The target is a WXG100 family type VII secretion target from Mycobacteriaceae.

Target sequence: MSLIEYNVPMIQDCAQQIAACKTLTAEVAAEANKLKALTETSFQGGGGDGFRENYTRAITMVDALSGKLNEAETALLTGADGMVAKDASIKAQYV

Starting minibinder: MNFYERVAERVRRLPTTGRAGEVRATLEDGLAEAARTRRRIRRIRRNERRATDRGLRRHLRNLRRIQEDQLEAVDTIIGAAEALL

Structure prediction before any mutation:
Amino acid sequence: MSLIEYNVPMIQDCAQQIAACKTLTAEVAAEANKLKALTETSFQGGGGDGFRENYTRAITMVDALSGKLNEAETALLTGADGMVAKDASIKAQYV
Amino acid sequence: MNFYERVAERVRRLPTTGRAGEVRATLEDGLAEAARTRRRIRRIRRNERRATDRGLRRHLRNLRRIQEDQLEAVDTIIGAAEALL
């Protein structure tokens, strides 16, 4: 079995996981914004210190995750291109 | 009782309408998101053990770390939602 045939399912799975992580990151941001809107329209003034701290932390985490996911995607595509080239070189040796 | 079980039990007692219902929906979404993330972490660890390419294994480890950070973000949103109760 070539390197491509063995590793392609895992590479494809990694790409799907990156896409799922980007979707979940957007969902987390959306949930944080829903909660912020609730604090602006509901009770007693302001969202309280506990909420504000968690909201700020969540948004900071989302920003960092977006960067990490973009870097992971680039690294995956670069690594996949290298595997294709290496596998082709190995196959050429047997011709 | 772990954190997610405690939250789930609390959610079952919340109203389904009004502002408490909106908080309930956020908590339900967060619990589902956390469960999916935990399953993904287990899958990545399995693939990490099975991968024969050193570069792919390093990539899988990096993805696992990103998923752990994402789980922390989800847990933070769950905590924020609980604070509004």

Every structure and binding outcome here comes from computed models of the complex, and none is measured.

## Round 1

Does Q70L/T76D help or harm the binder? It greatly harms predicted binding. In the starting design, the current lead, binder Q70 rests on target L65, and binder T76 on target N54 and A58. The variant has no reliable placement on the target. Burying aspartate's charge may be costly, but neither mutation is tested alone.

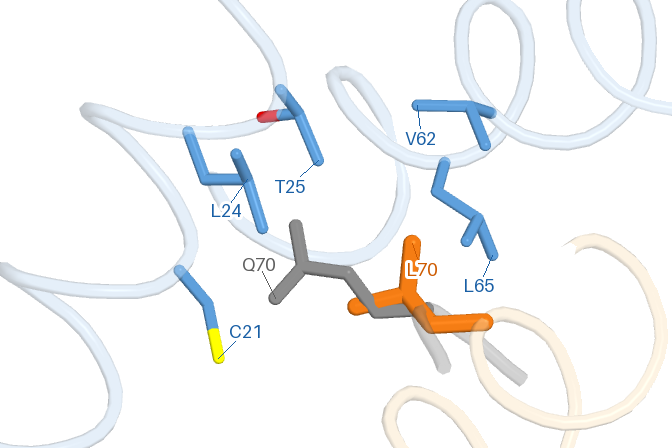
Q70L, with the old side chain gray, the new one orange, and target C21, L24, T25, V62 and L65 blue. Only one of the repeated predictions is pictured each time, with dashes for its possible hydrogen bonds; the text counts only contacts that most of the models share.

## Round 2

What would happen if the binder carried D53Y/D69T? Predicted binding would weaken sharply. Binder D53, in a loop, touches target M83, while binder D69 on helix 3 meets target L65. The variant's complex is too uncertain to show which mutation does the damage.

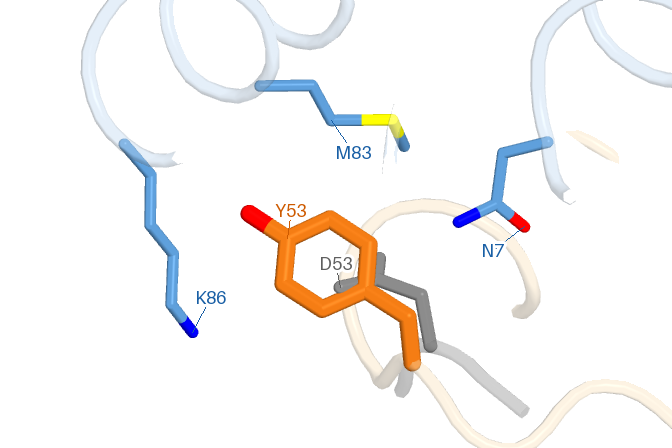
D53Y, laid onto the earlier design's pose, with target N7, M83 and K86.

## Round 3

Is complex formation favoured or disfavoured by V74M/L84Y? It is predicted to be disfavoured. Binder V74 has no lasting target contact, but L84 nestles against target L35, T39 and F51. Tyrosine may be too bulky or polar there, though the paired change and an uncertain pose leave this open.

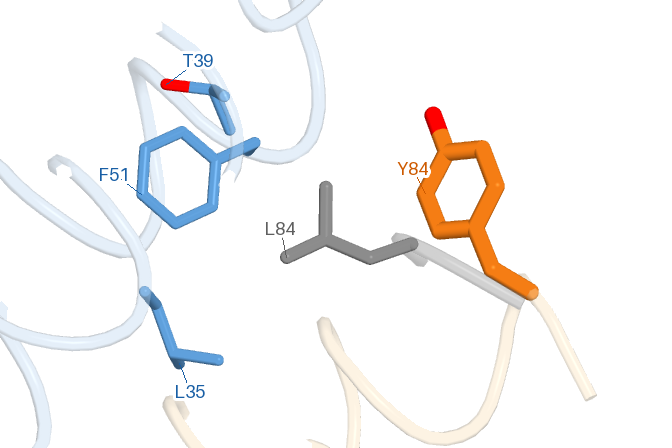
L84Y, laid onto the earlier design's pose, with target L35, T39 and F51.

## Round 4

Is the T26F/Q70W variant a poorer binder than the current lead? Yes, it is predicted to be far poorer. Binder T26 lies against target E31 and L35, and binder Q70 against target L65. Large rings could crowd these sites, but the variant gives no trustworthy complex to inspect.

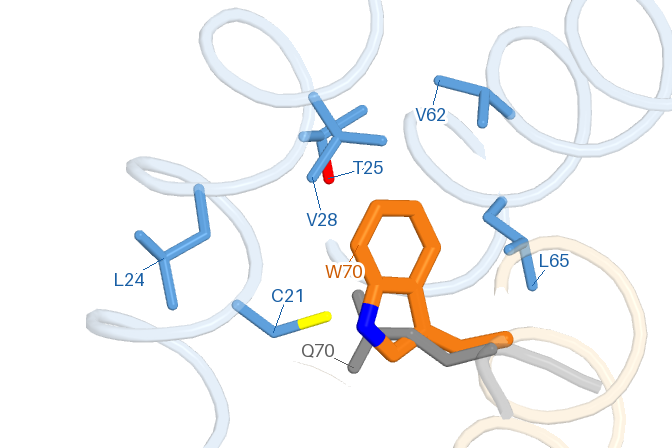
Q70W with target C21, L24, T25, V28, V62 and L65.

## Round 5

Does R36E/E72R help or harm? It harms modelled binding badly. Binder R36 only grazes target L24, and binder E72 leans on target M61. The variant finds no convincing pose. The reversed charges might be repelled by target E27 and R57, though that is only an inference.

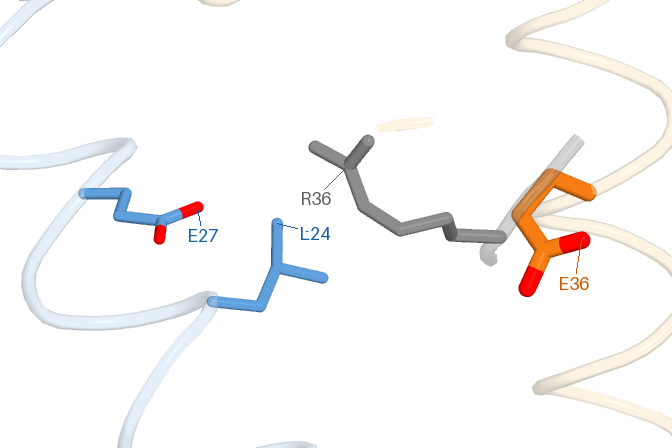
R36E with target L24 and E27.

## Round 6

Suppose L84A were introduced: what would happen to binding? It would be expected to weaken greatly. Alanine probably cannot fill the space that binder L84 occupies against target L35, T39 and F51. This mutation alone leaves the pose uncertain, suggesting that the end of helix 3 is a hydrophobic anchor.

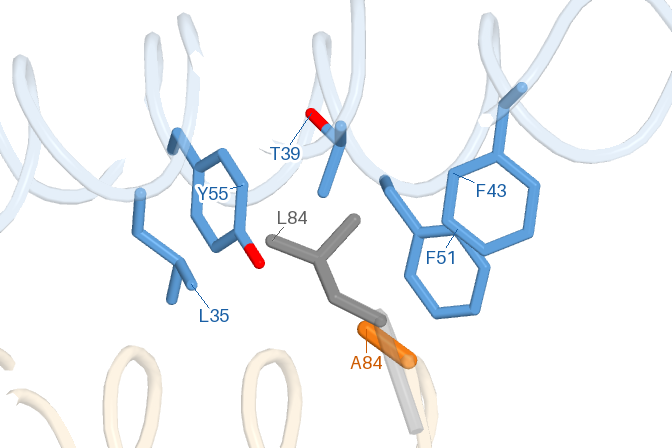
L84A with target L35, T39, F43, F51 and Y55.

## Round 7

Does H59R favour or disfavour complex formation? It strongly disfavours it in the models. Binder H59 sits against target L76, a nonpolar neighbour that may suit a compact ring better than a long, charged chain. No dependable pose emerges, and the starting design remains the current lead.

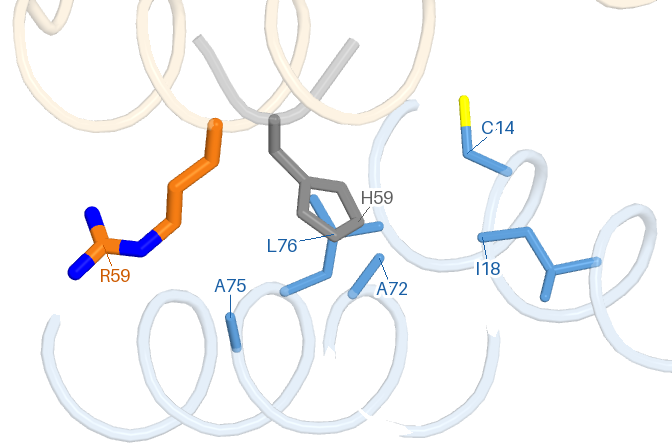
H59R with target C14, I18, A72, A75 and L76.

## Round 8

Is I77L/L84I a poorer binder than the current lead? No, it is predicted to be better, and becomes the current lead. Binder position 77 shifts from target V28 and A58 to E31 and A32, while binder position 84 keeps target L35, T39 and F51. Both mutations preserve size and move a branch point, so shape probably matters.

Elsewhere, binder Q67 gains a hydrogen bond to target Q17, and binder A80 loses touch with target F51. This round alone cannot divide the credit between the mutations.

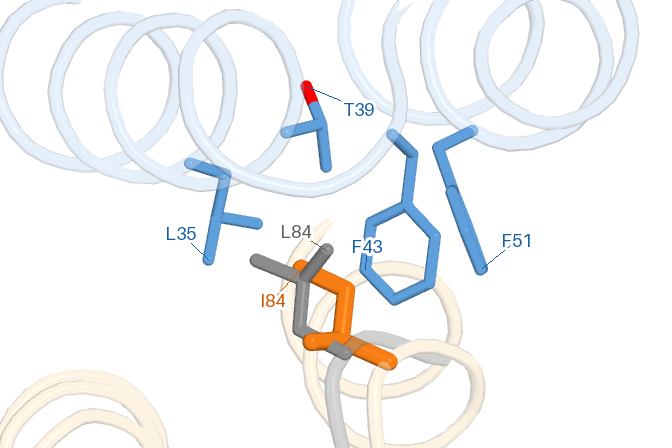
L84I with target L35, T39, F43 and F51.

## Round 9

Does I66L help or harm binding? It does considerable harm in the prediction. This helix 3 residue keeps target K68 but trades L69 for L65, and the hydrogen bond from binder Q67 to target Q17 disappears. In this background, different branching may disturb how the helix sits.

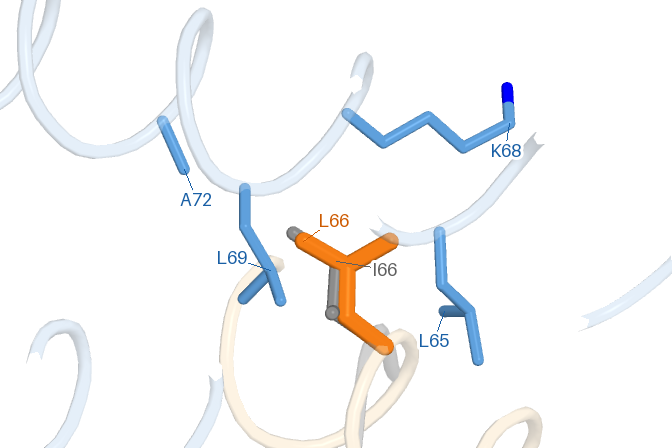
I66L with target L65, K68, L69 and A72.

## Round 10

What would N62S do to binding? It would be expected to weaken it greatly. Binder N62 only brushes target A72, and the shorter serine has no consistent partner. Binder Q67 again loses its bond to target Q17, but the contacts do not clearly explain so large a drop.

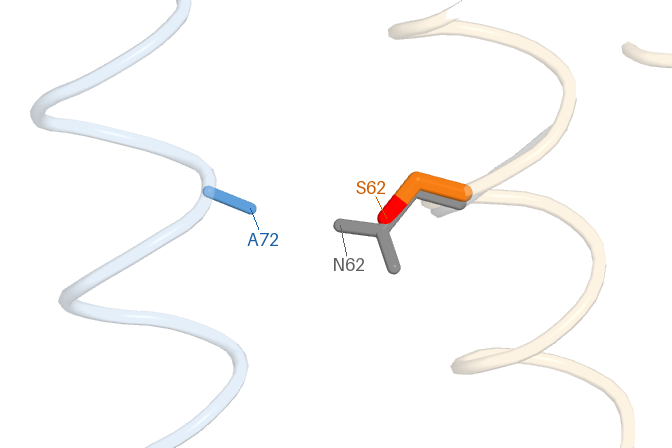
N62S with target A72.

## Round 11

Is complex formation favoured or disfavoured by R19P/D29F? It is predicted to be favoured, and both mutations join the current lead. On helix 2, binder D29 holds a negative charge close to target E31. Phenylalanine removes that charge and spreads across target L24, E27, V28 and E31, plausibly replacing repulsion with packing.

Binder R19 touches target F43, whereas proline meets both S42 and F43. Binder V23 and I84 also reach target F43, although the salt bridge from binder R36 to target E27 is lost. Either mutation, or both, could supply the gain.

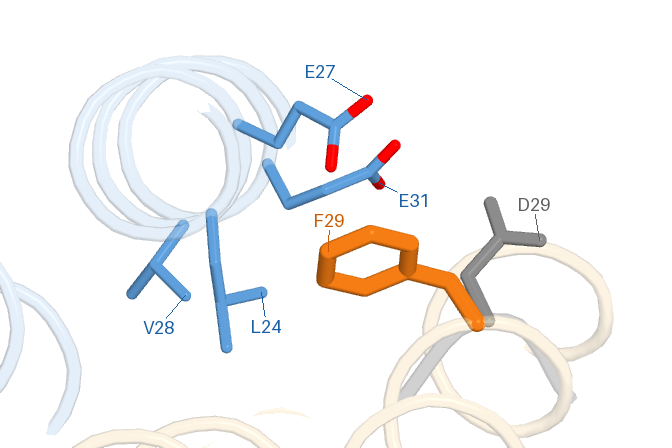
D29F with target L24, E27, V28 and E31.

## Round 12

Is the I84L variant a poorer binder than the current lead? No, its predicted binding is about equal. Leucine keeps target L35, F43 and F51 while giving up T39, and the current lead retains isoleucine. That this reversal matters so little suggests I77L drives the gain in round 8.

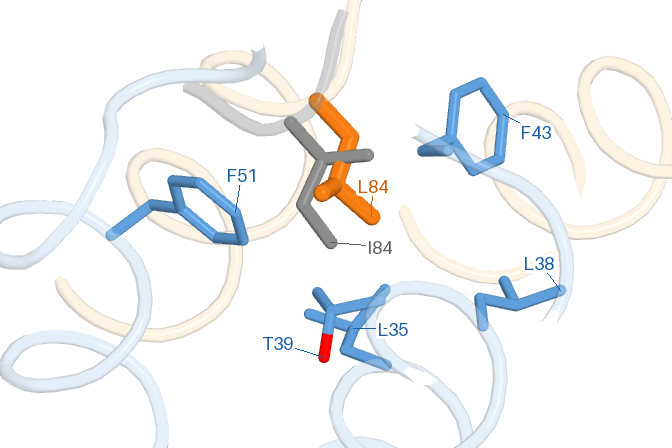
I84L with target L35, L38, T39, F43 and F51.

## Round 13

Does A73L help or harm? It helps predicted binding and is carried into the current lead. Binder A73, on helix 3, reaches only target M61. Leucine extends to target T25, V28, A58, V62 and L65 as well, apparently filling a largely hydrophobic hollow between the target's helices. That seems to outweigh losses elsewhere, including a hydrogen bond from binder Q70 to the backbone of target C21.

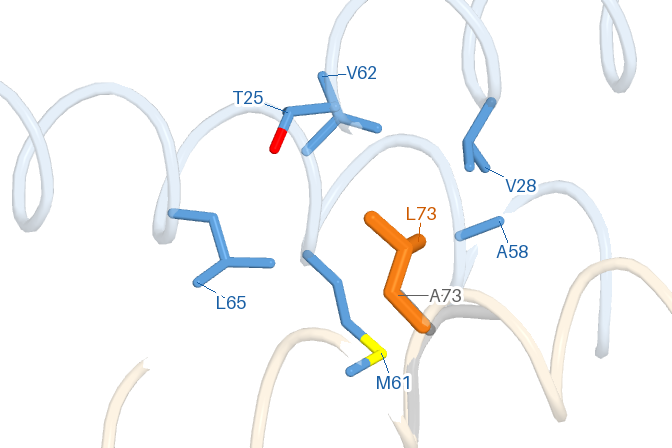
A73L with target T25, V28, A58, M61, V62 and L65.

## Round 14

Suppose I84L were introduced now: how would binding respond? Little change is predicted. Leucine holds target L35, T39, F43 and F51 and adds G47. The patch appears content with either isomer, and the current lead stands.

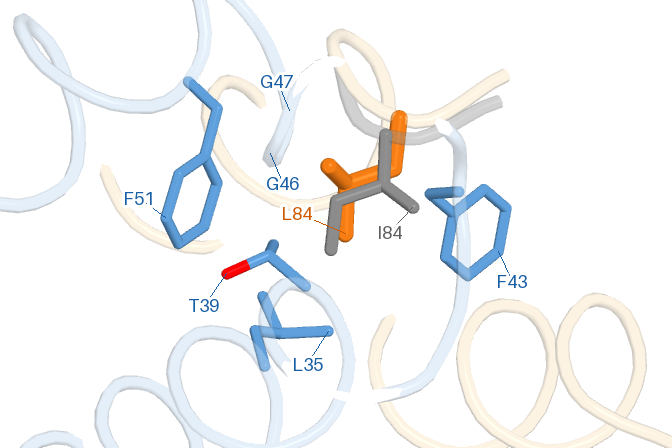
I84L with target L35, T39, F43, G47 and F51.

## Round 15

Does F29I/D69V favour or disfavour the complex? Neither, according to the models, so the pair is not kept. At binder position 29, isoleucine retains target E27 and E31 but loses L24. At binder position 69, valine stays on target L65 but cannot form aspartate's salt bridge with target K68. Neither ring nor bridge looks essential, though opposing effects could cancel.

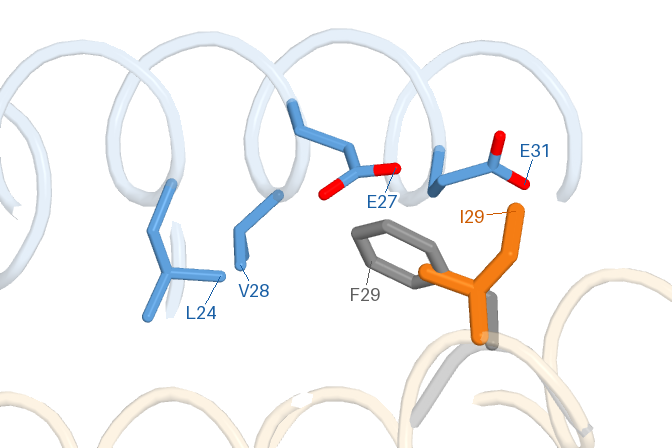
F29I with target L24, E27, V28 and E31.

## Round 16

Is I66L/I84L a poorer binder than the current lead? No, it is computed to be about equivalent, and the lead is unchanged. Binder L66 adds target L65 while keeping K68 and L69, and binder L84 again adds target G47. Unlike in round 9, the target L69 contact and Q17 hydrogen bond survive, which may explain why I66L is tolerated here.

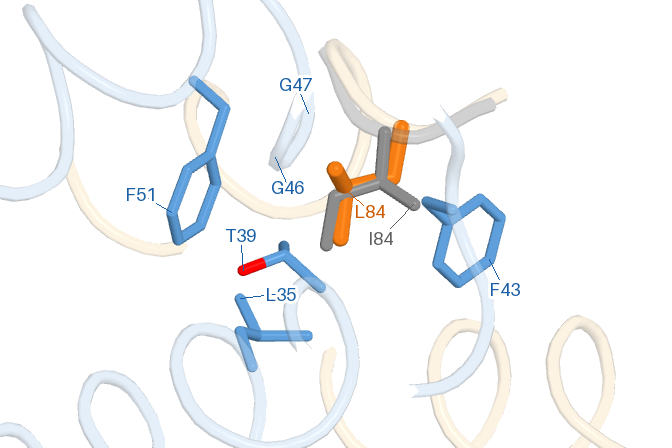
I84L with target L35, T39, F43, G47 and F51.

## Round 17

Does L77W help or harm? It harms predicted binding. Tryptophan keeps leucine's contacts with target V28, E31 and A32 and reaches L35 and F51 too. However, binder T76, A81 and A83 lose target A58, L35 and G50, respectively. The large ring may prop the end of helix 3 away from the target.

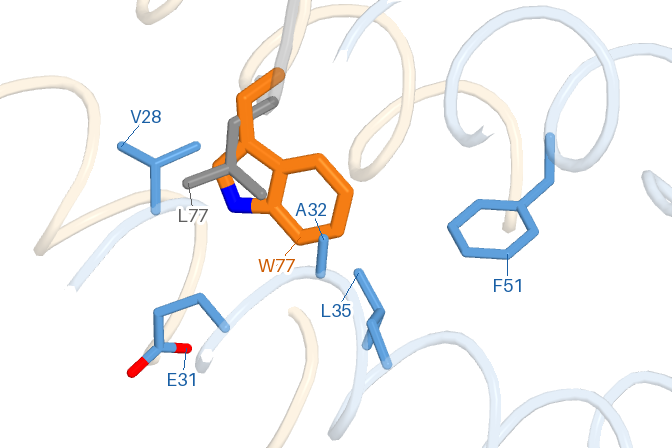
L77W with target V28, E31, A32, L35 and F51.

## Round 18

What would happen to binding with E9R/I84L? Hardly any change is expected, and neither mutation is kept. Binder position 9, on helix 1, makes no persistent target contact with either charge. Binder L84 again adds target G47 to isoleucine's contacts without evident benefit.

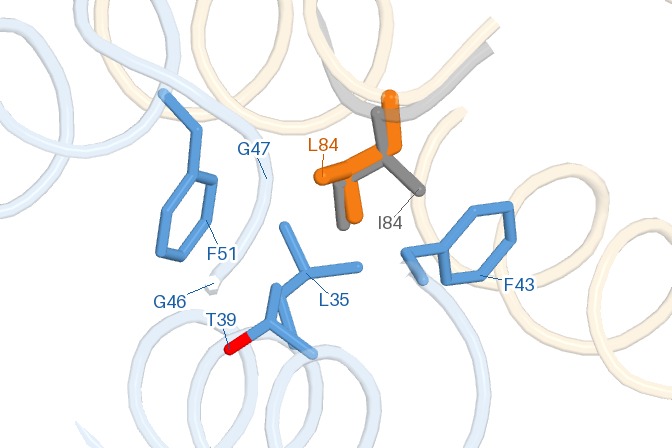
I84L with target L35, T39, F43, G47 and F51.

## Round 19

Is complex formation favoured or disfavoured by L56I/Q67N? Neither: predicted binding is about the same, and the current lead stays. Binder position 56 keeps target M10 and exchanges N7 for I11. The shorter amide at binder position 67 loses its hydrogen bond to target Q17, while binder Q70 gains one to the backbone of target C21, perhaps compensating. The Q17 bond therefore seems dispensable here.

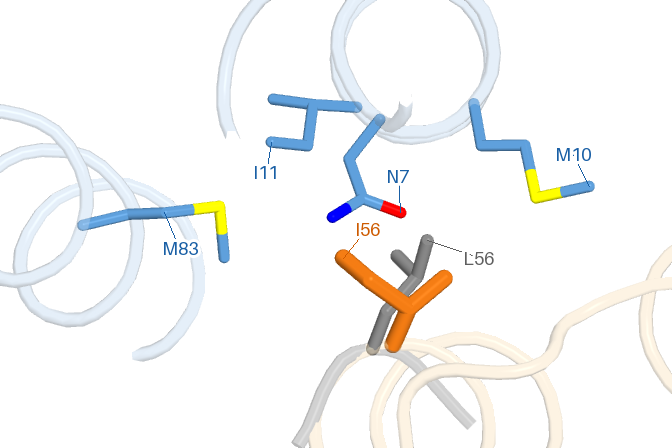
L56I with target N7, M10, I11 and M83.

## The overall best design

The best design comes from round 13 and carries R19P/D29F/A73L/I77L/L84I. It is predicted to bind far better than the start, with a confidently modelled interface.

Its sequence: MNFYERVAERVRRLPTTGPAGEVRATLEFGLAEAARTRRRIRRIRRNERRATDRGLRRHLRNLRRIQEDQLELVDTLIGAAEAIL

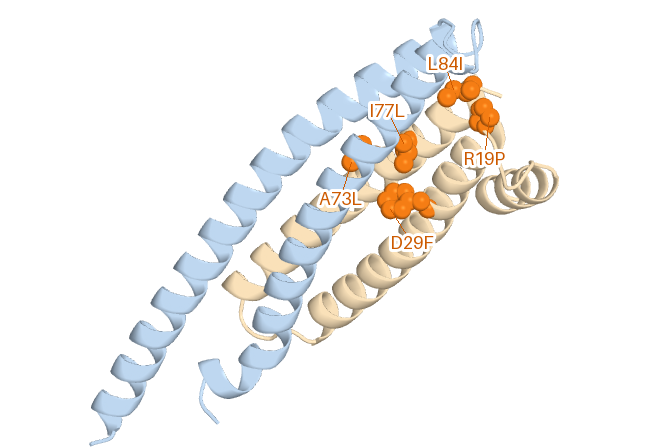
The whole final complex, with the target pale blue, the binder pale orange and side chains that differ from the start as orange spheres.

## What does this target want from a binder?

The predictions favour medium-sized aliphatic side chains along binder helix 3. Leucine at 73, the clearest single gain, fits among target V28, A58, M61 and V62. Leucine at 77 meets target V28, E31 and A32, and either leucine or isoleucine at 84 covers target L35, F43 and F51. On helix 2, they favour proline at 19 together with a nonpolar residue at 29, facing target E27 and E31.

The models also support keeping binder H59 and N62, with isoleucine the safer choice at 66. Polar links accompany the packing, including a salt bridge from binder R43 to target D13, though those made by binder Q67 and D69 appear replaceable.

The predictions argue against alanine at binder position 84, tryptophan at 77, arginine at 59 and serine at 62. Tyrosine at 84, large nonpolar residues at 70 and charge reversals at 36 and 72 are also suspect, but are tested only in pairs. Overall, the models favour side chains sized to fill the target's hydrophobic surface without displacing their neighbours.